# Minibinder design against a Streptomycetaceae terminase small subunit

The target is the terminase small subunit from Streptomycetaceae.

Target sequence: MIADEVRAELDNLAVTSISPGMAAVAVKLAETLDALESGDSPTSQAVVADKLATIMARLRVLAPVKSEGDSVDDIARQRDKRRAEAQSRATGSD

Starting binder sequence: SKEIVKNAKKAKKAIDKYAKKNPDLPELANMMDAVDAAETLAKLGGLDLGGVADGVADQLQDIEDAVDLDDPDAQEMISRLRKFIKALRS

Here is the predicted structure of the unmutated complex.
């Protein structure tokens, strides 16, 4: 299944915690492509496959350097700083 | 699904407008790609997009943390993304 292969690659790249929206879209696109392969919709297959390839290429650019730790630590620290500043000001939403 | 497509187009326009003023924010390009891909799913009749909505909401937090919240273009972008997330969940 393409969806199983995509899930495995997302785990290997360690990108799901960094870009959960793009990761979720990639899985859904792969599931859609698996379903279309059992039908006969070549135009839809090409559109879905192109979007999946685009998303996966973006995720490979975002991926940390093979879990060596340094890049991921920097991103996590910056993210924590920005979230802490934003949350201390904007906690009043319903 | 027509509401998801409508909100996706509005969100993409707002992201593009802010991104032209702020080209150094990769979060905007990542969100643009996610919104565009979700729009494609909606056009194909995808209905179970709650997981996508949750992931987009988490990415929206990164955008809120990175942008100038006093900029009206940032406010419009955030508002459109919130409406898009709501449409994905409906």
């Amino acid at each position: 299944m393409i969806a199983d292969e995509v899930r495995a690659e997302l785990d290997n790249l360690a990108v799901t915690s960094i870009s959960p929206g793009m990761a979720a879209v990639a899985v859904k696109l792969a599931e859609t492509l698996d379903a279309l392969e059992s039908g006969d919709s070549p135009t839809s297959q090409a559109v879905v496959a192109d979007k999946l390839a685009t998303i996966m290429a973006r995720l490979r650019v975002l991926a940390p350097v093979k879990s060596e730790g340094d890049s991921v630590d920097d991103i996590a620290r910056q993210r924590d700083k920005r979230r802490a500043e934003a949350q201390s000001r904007a906690t009043g939403s319903d | 699904s027509k509401e998801i497509v409508k909100n996706a187009k509005k969100a993409k326009k707002a992201i593009d407008k802010y991104a032209k003023k702020n080209p150094d924010l990769p979060e905007l390009a990542n969100m643009m790609d996610a919104v565009d891909a979700a729009e494609t799913l909606a056009k194909l009749g995808g209905l179970d997009l709650g997981g996508v909505a949750d992931g987009v909401a988490d990415q929206l937090q990164d955008i809120e943390d990175a942008v100038d919240l006093d900029d009206p273009d940032a406010q419009e972008m955030i508002s459109r993304l919130r409406k898009f997330i709501k449409a994905l969940r409906s």

All structures and binding effects described here are predicted by computation, and none has been measured experimentally.

## Binder helices 2 and 3 and the connecting loop

Round 1 makes the replacement D58A in binder helix 3, where the aspartate rests against target P20. Predicted affinity is essentially unchanged. Alanine only grazes P20, suggesting that the aspartate contributes little. The starting design remains the parent sequence, meaning the best design so far and the basis for the next round.

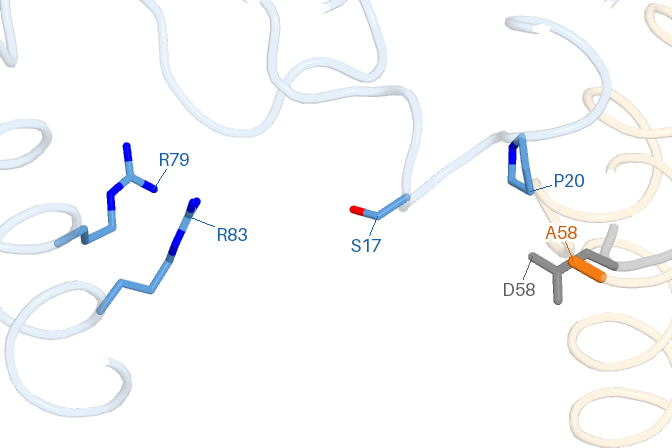
D58A is shown near target S17 and P20, with the old side chain gray, the new one orange and target residues blue. Only one of the repeated predictions is pictured each time, with dashes for its possible hydrogen bonds; some don't hold up in repeat predictions, and the text doesn't count them.

Round 2 combines D48W and V52L. In the binder's loop, D48 forms a salt bridge and a backbone hydrogen bond with target K28, while V52 in helix 3 lies against target A24 and V25. The variant is a far poorer predicted binder and is dropped. It cannot be placed reliably on the target. Lost charge pairing or crowding by either larger side chain could be responsible.

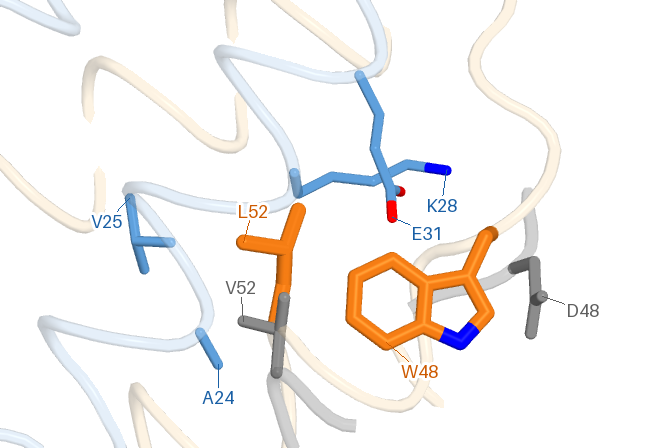
D48W and V52L are shown with target A24, V25 and K28.

Round 3 introduces E27T and A38R in binder helix 2. E27 has no consistent partner on the target, and A38 lightly brushes target V25. Predicted affinity falls sharply, so neither replacement is kept. No dependable bound structure emerges. A long, charged arginine may fit badly beside the nonpolar valine, although its effect is not separated from that of E27T.

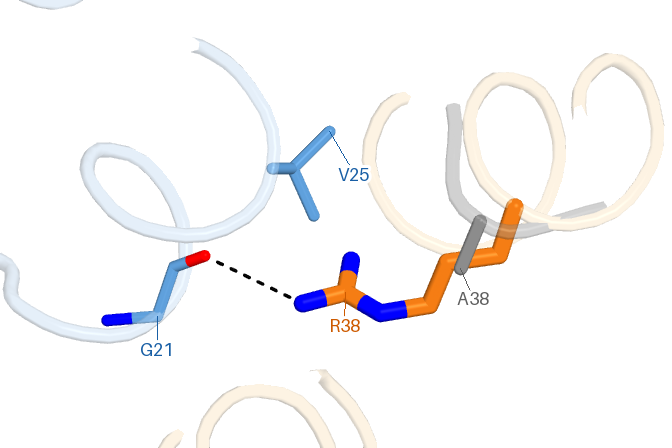
A38R is shown beside target G21 and V25.

Round 4 pairs P26Y with G55L. Binder P26 makes no lasting contact with the target, whereas the backbone of binder G55 hydrogen-bonds to that of target G21. The pair is predicted to impair binding severely and is discarded. The binding arrangement becomes uncertain. Glycine lets two backbones approach closely, which leucine might prevent, but the tyrosine could also contribute.

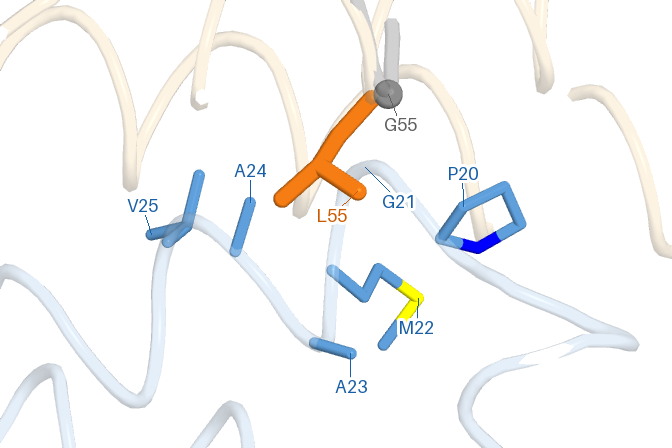
G55L is shown near target P20, G21 and A24, with the variant superposed on the parent's pose.

Round 5 tests E27N and L49I, at binder positions that do not regularly touch the target. Predicted affinity stays about level, and the parent sequence is retained. N27 still has no partner, and I49 just reaches target K28. Binder L41 gains contact with target T32, while binder D48 loses its salt bridge to K28, which hints that this bridge is dispensable.

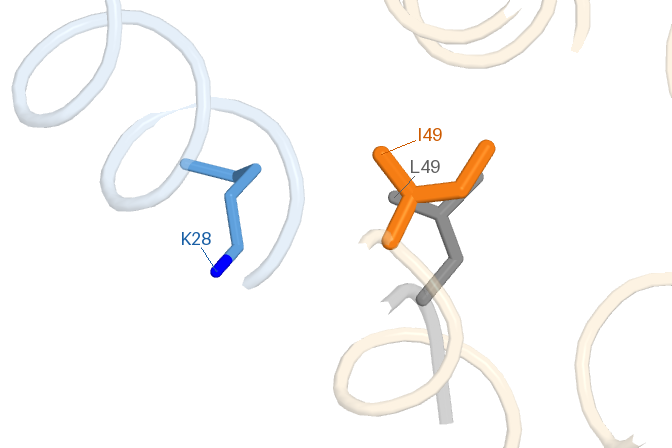
L49I is shown next to target K28.

## The surface around target P20, G21 and V25

Round 6 makes the replacements D58A and Q59S. Binder D58 and Q59 both lie against target P20, and Q59 also hydrogen-bonds to the backbone of target G21 and M22. The variant is predicted to bind more tightly and becomes the parent sequence.

A58 contacts P20, and S59 preserves the hydrogen bond to G21. Binder A37, L41 and V52 gain contacts with target K51, T32 and K28, respectively. Binder T40 and V52 lose theirs with target K51 and A24, and the D48 salt bridge disappears. Since D58A alone made little difference, the gain probably comes from Q59S or the combination. A short polar side chain may reach the target backbone while letting the helices settle together.

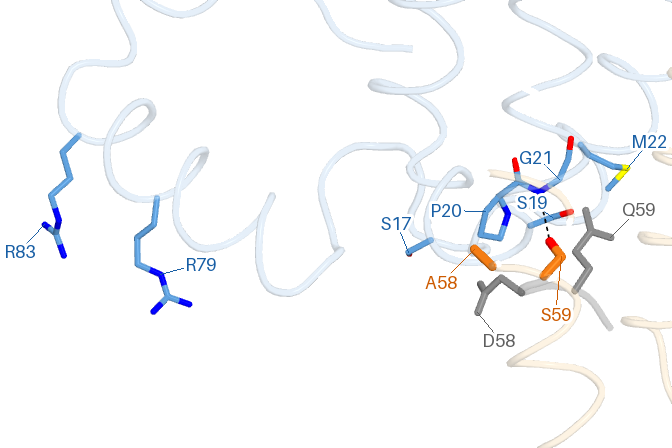
D58A and Q59S are shown with target P20, G21 and M22.

Round 7 brings together D33E and V52K. Binder D33 lies against target R58 and forms a salt bridge with it, while binder V52 contacts target V25 and K28. Predicted affinity is much lower, and the variant is set aside. Its position on the target is unresolved. Lysine would put a positive charge beside K28 and the nonpolar V25, a plausible penalty, though the longer acid at position 33 may matter too.

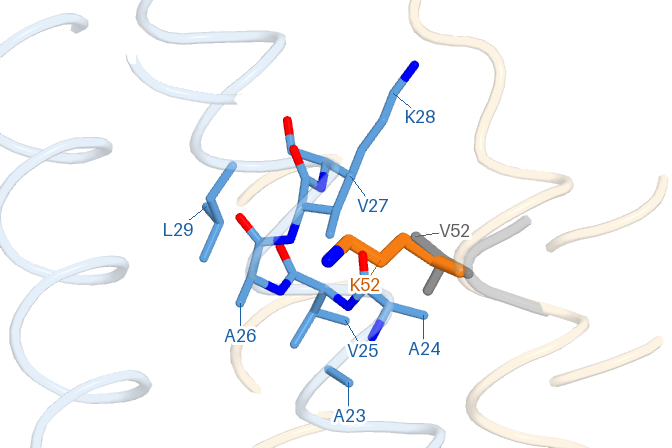
V52K is shown near target V25 and K28, with the variant overlaid on the parent's pose.

In round 8 the replacements are A34R and L41F. Binder A34 sits against target G21 and M22, and binder L41 against target K28, L29 and T32. The result is a much poorer predicted binder, which is not kept. No trustworthy complex is obtained. Both replacements add bulk where the surfaces already meet, so either could push them apart.

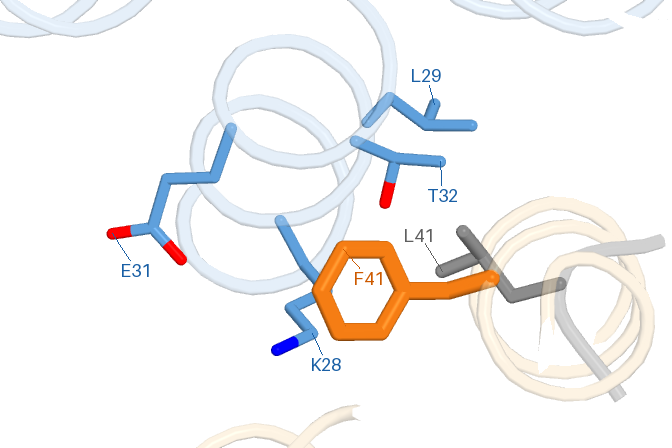
L41F is shown among target K28, L29 and T32, with the variant placed in the parent's pose.

Round 9 introduces S59N and D62E in binder helix 3. S59 hydrogen-bonds to the backbone of target G21, and D62 skims target S17, I18 and P20. Predicted affinity decreases, leaving the parent sequence in place. N59 maintains the hydrogen bond, while E62 grazes only I18. In helix 2, binder N30 loses its hydrogen bond to target R58 and its contact with target L62, and binder A34 parts from G21. The larger side chains may shift the binder slightly, with neither singled out.

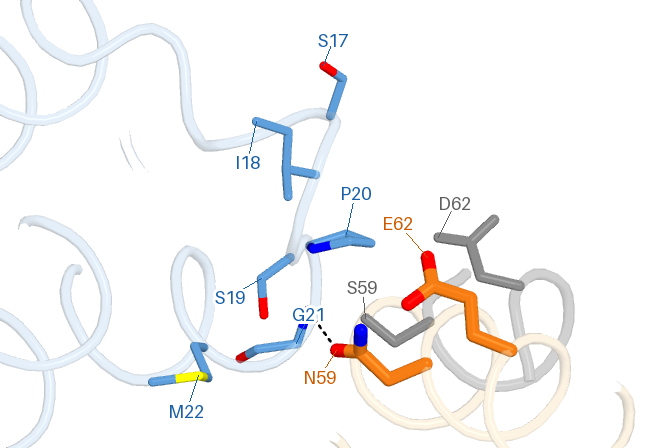
S59N and D62E are shown beside target S17, I18, P20 and G21.

Round 10 makes the single replacement G55Q, at the binder glycine whose backbone bonds to target G21. The variant is predicted to bind far more weakly and is rejected. That hydrogen bond survives, Q55 adds contacts with target P20 and A24, and binder T40 regains target K51. However, binder N30, A34 and A37 lose interactions with target R58, G21 and V25, respectively. A side chain here seems to wedge helix 2 away from the target, which would also fit the result with G55L.

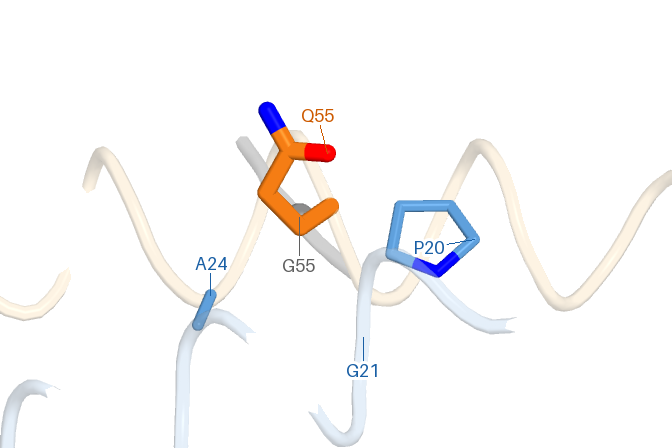
G55Q is shown with target P20, G21 and A24.

Round 11 combines D36E and L41S. Binder D36 forms a salt bridge with target K51, and binder L41 covers target K28, L29 and T32. Predicted affinity drops steeply, and both replacements are abandoned. The model yields no reliable binding mode. Serine would remove much of leucine's nonpolar surface, and glutamate could alter the geometry of the salt bridge, but their effects cannot be separated.

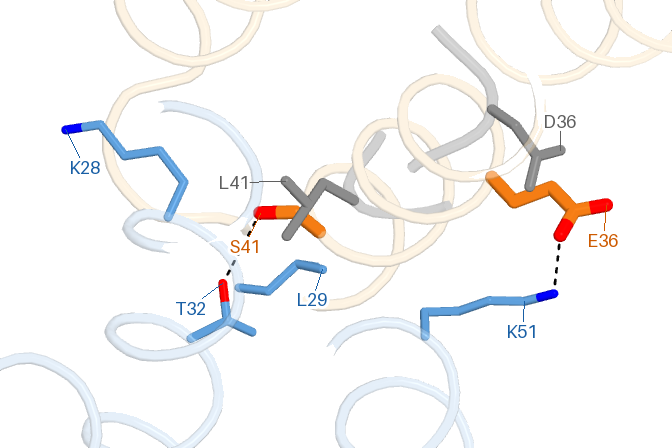
D36E and L41S are shown with target K28, L29, T32 and K51.

Round 12 tests V56Q, at a binder position only marginally in contact with target G21. Predicted affinity hardly moves, so the parent sequence stands. Glutamine makes a similarly faint contact, although binder A34 no longer meets G21. Position 56 appears to have room for a longer, polar side chain, unlike its neighbor at 55.

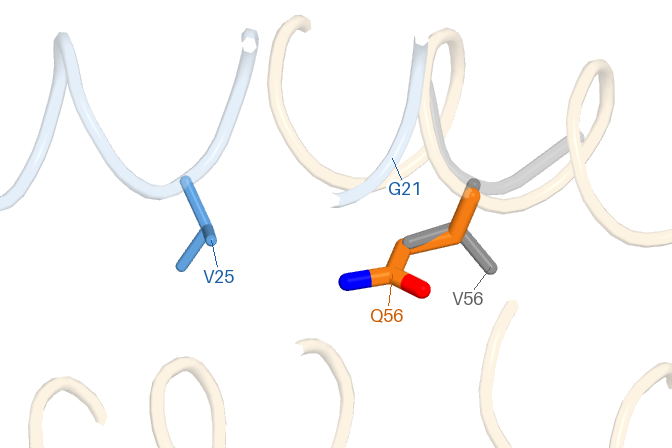
V56Q is shown near target G21 and V25.

## Binder helix 2 and the surrounding positions

Round 13 pairs A34K with L44S. Binder A34 nestles against target G21 and M22, while binder L44 lightly touches target S44, V47 and V48. These replacements are predicted to impair binding greatly and are not carried forward. The variant has no well-defined placement. As with arginine earlier, a long, charged residue may not fit at position 34, though losing the leucine could also be costly.

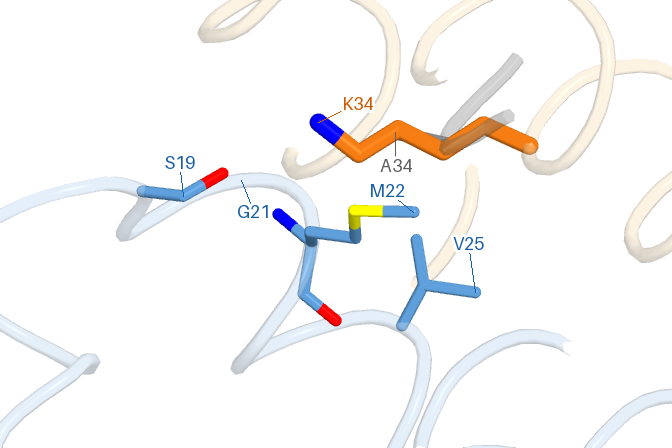
A34K is shown beside target G21, M22 and V25.

Round 14 introduces P26T and N30D. Binder P26 has no stable target contact, whereas binder N30 touches target M22 and L62 and hydrogen-bonds to target R58. Predicted affinity increases markedly, and the variant becomes the parent sequence.

D30 stays against M22 and forms salt bridges with target R58 and R79. T26 hydrogen-bonds to R79, including through the backbone. Binder E27 also gains a contact and a salt bridge with R79, and binder D24 a backbone hydrogen bond with target R82. Aspartate adds a negative charge among arginines with almost no change in size, while threonine offers a hydroxyl group that proline lacks. Either or both could explain the gain.

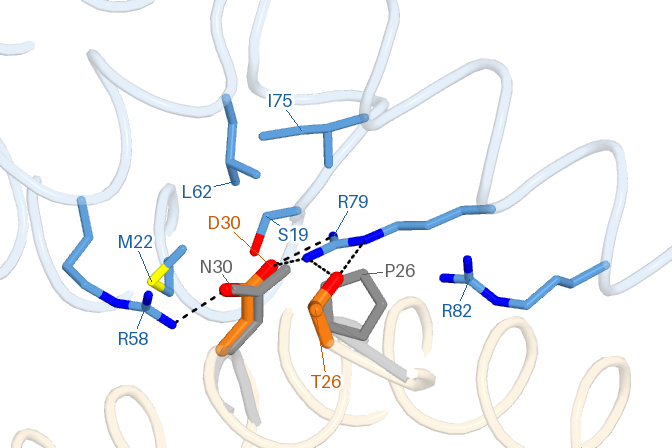
P26T and N30D are shown with target M22, R58, R79 and R82, with the previous binder superposed on the new pose.

Round 15 makes the replacement D33L, at the binder aspartate that forms a salt bridge with target R58. The variant is a better predicted binder and is adopted as the parent sequence. L33 lies against target M22 and R58. Binder D24 loses its hydrogen bond to target R82, T26 loses one to target R79, and A37 parts from target I55. With binder D30 now pairing with R58, position 33 may be more useful covering the methionine and the arginine's hydrocarbon stem than supplying another charge.

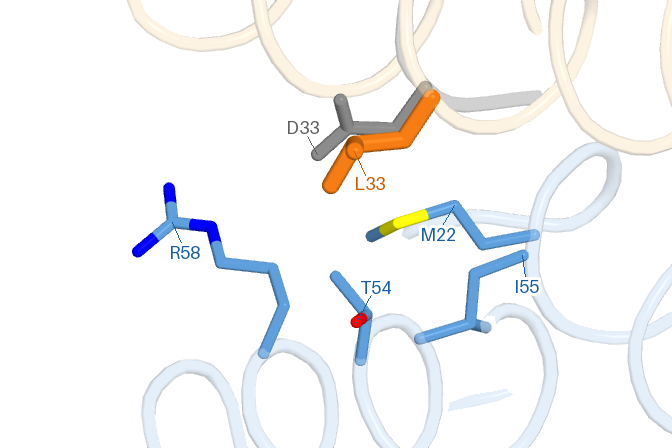
D33L is shown among target M22, T54, I55 and R58.

Round 16 tests S79K in binder helix 4, where the serine makes no persistent target contact. Predicted affinity is about the same, and the replacement is not retained. Lysine finds no regular partner either, as expected for a position away from the interface.

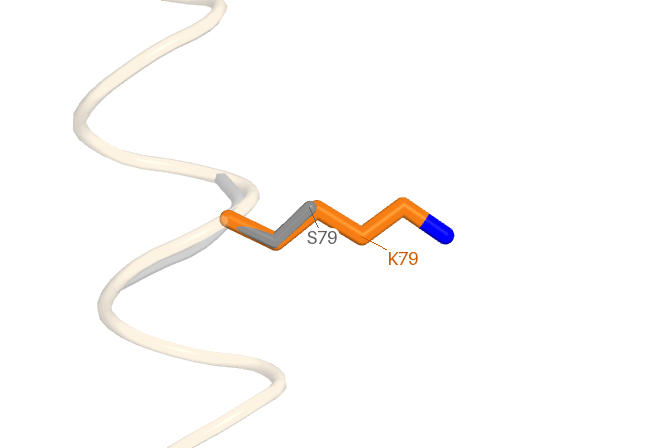
S79K is shown with the previous binder overlaid on the new pose and no target residue near enough to draw.

Round 17 combines A34S and A37L. Binder A34 contacts target G21 and M22, and binder A37 contacts target V25. The variant is predicted to bind much more weakly, so the parent sequence is kept. S34 hydrogen-bonds to the backbone of M22, and L37 reaches target V25, L29, K51 and I55. Meanwhile, binder L33 loses M22, and binder D36 and T40 lose their salt bridge and contact, respectively, with K51. The leucine may gain its contacts by displacing its neighbors, although the polar serine could share responsibility.

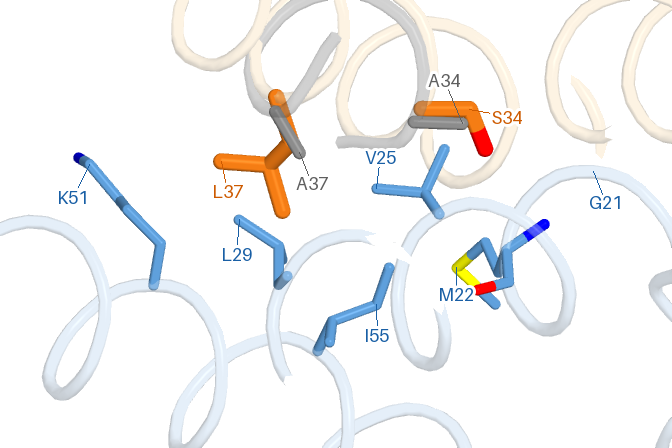
A34S and A37L are shown with target G21, M22, V25, L29, K51 and I55.

Round 18 introduces A34N and S59R. Binder A34 abuts target G21 and M22, and binder S59 hydrogen-bonds to the G21 backbone. Predicted affinity is far lower, and the variant is discarded. No convincing bound arrangement is found. Both replacements enlarge side chains facing the same short stretch of target, so crowding is a reasonable explanation.

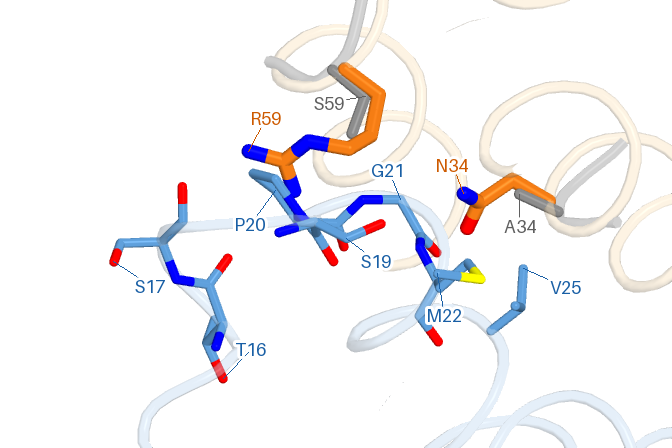
A34N and S59R are shown near target P20, G21 and M22, with the variant superposed on the parent's pose.

## The interface as a whole

The best design comes from round 15 and carries P26T, N30D, D33L, D58A and Q59S. It is a far better predicted binder than the starting design, and its interface is modelled with confidence.

Final binder sequence: SKEIVKNAKKAKKAIDKYAKKNPDLTELADMMLAVDAAETLAKLGGLDLGGVADGVAASLQDIEDAVDLDDPDAQEMISRLRKFIKALRS

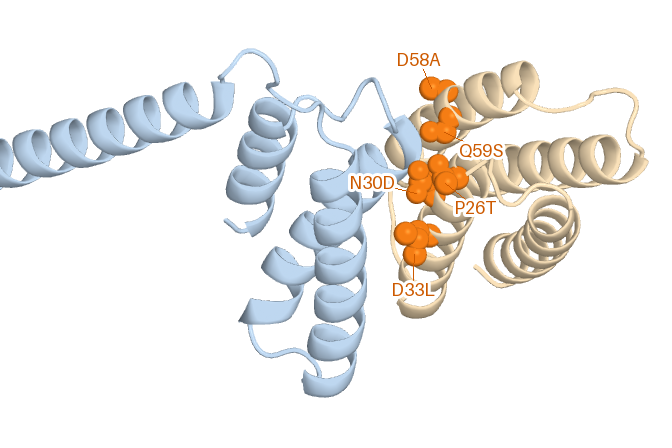
The final complex is shown with the target pale blue, the binder pale orange and side chains that differ from the start as orange spheres.

The predictions favor small binder residues around target P20, G21, M22 and V25. Glycine at position 55 permits backbone pairing with G21, serine at 59 adds a compact hydrogen bond, and alanine suits 34 and 37. Alanine is also sufficient at 58.

Medium-sized nonpolar side chains are favored around this close approach: binder L33 against target M22 and R58, L41 against target K28, L29 and T32, and V52 against target V25 and K28. Binder loop residues 47 to 49 also hold K28 through backbone hydrogen bonds and nonpolar contact. Short acids suit positions 30 and 36, where they pair with target R58 and K51, and binder T40 also rests against K51. The contacts with target R79 and R82 are not among the final design's main interactions and appear less dependable.

The predictions argue against bulk at binder position 55. They also discourage larger or more polar residues at 34, bulk at 37, 38 and 59, and changes to L41 or V52, although that evidence comes from paired replacements. Above all, they disfavor adding local contacts at the expense of helix 2 lying closely against the target.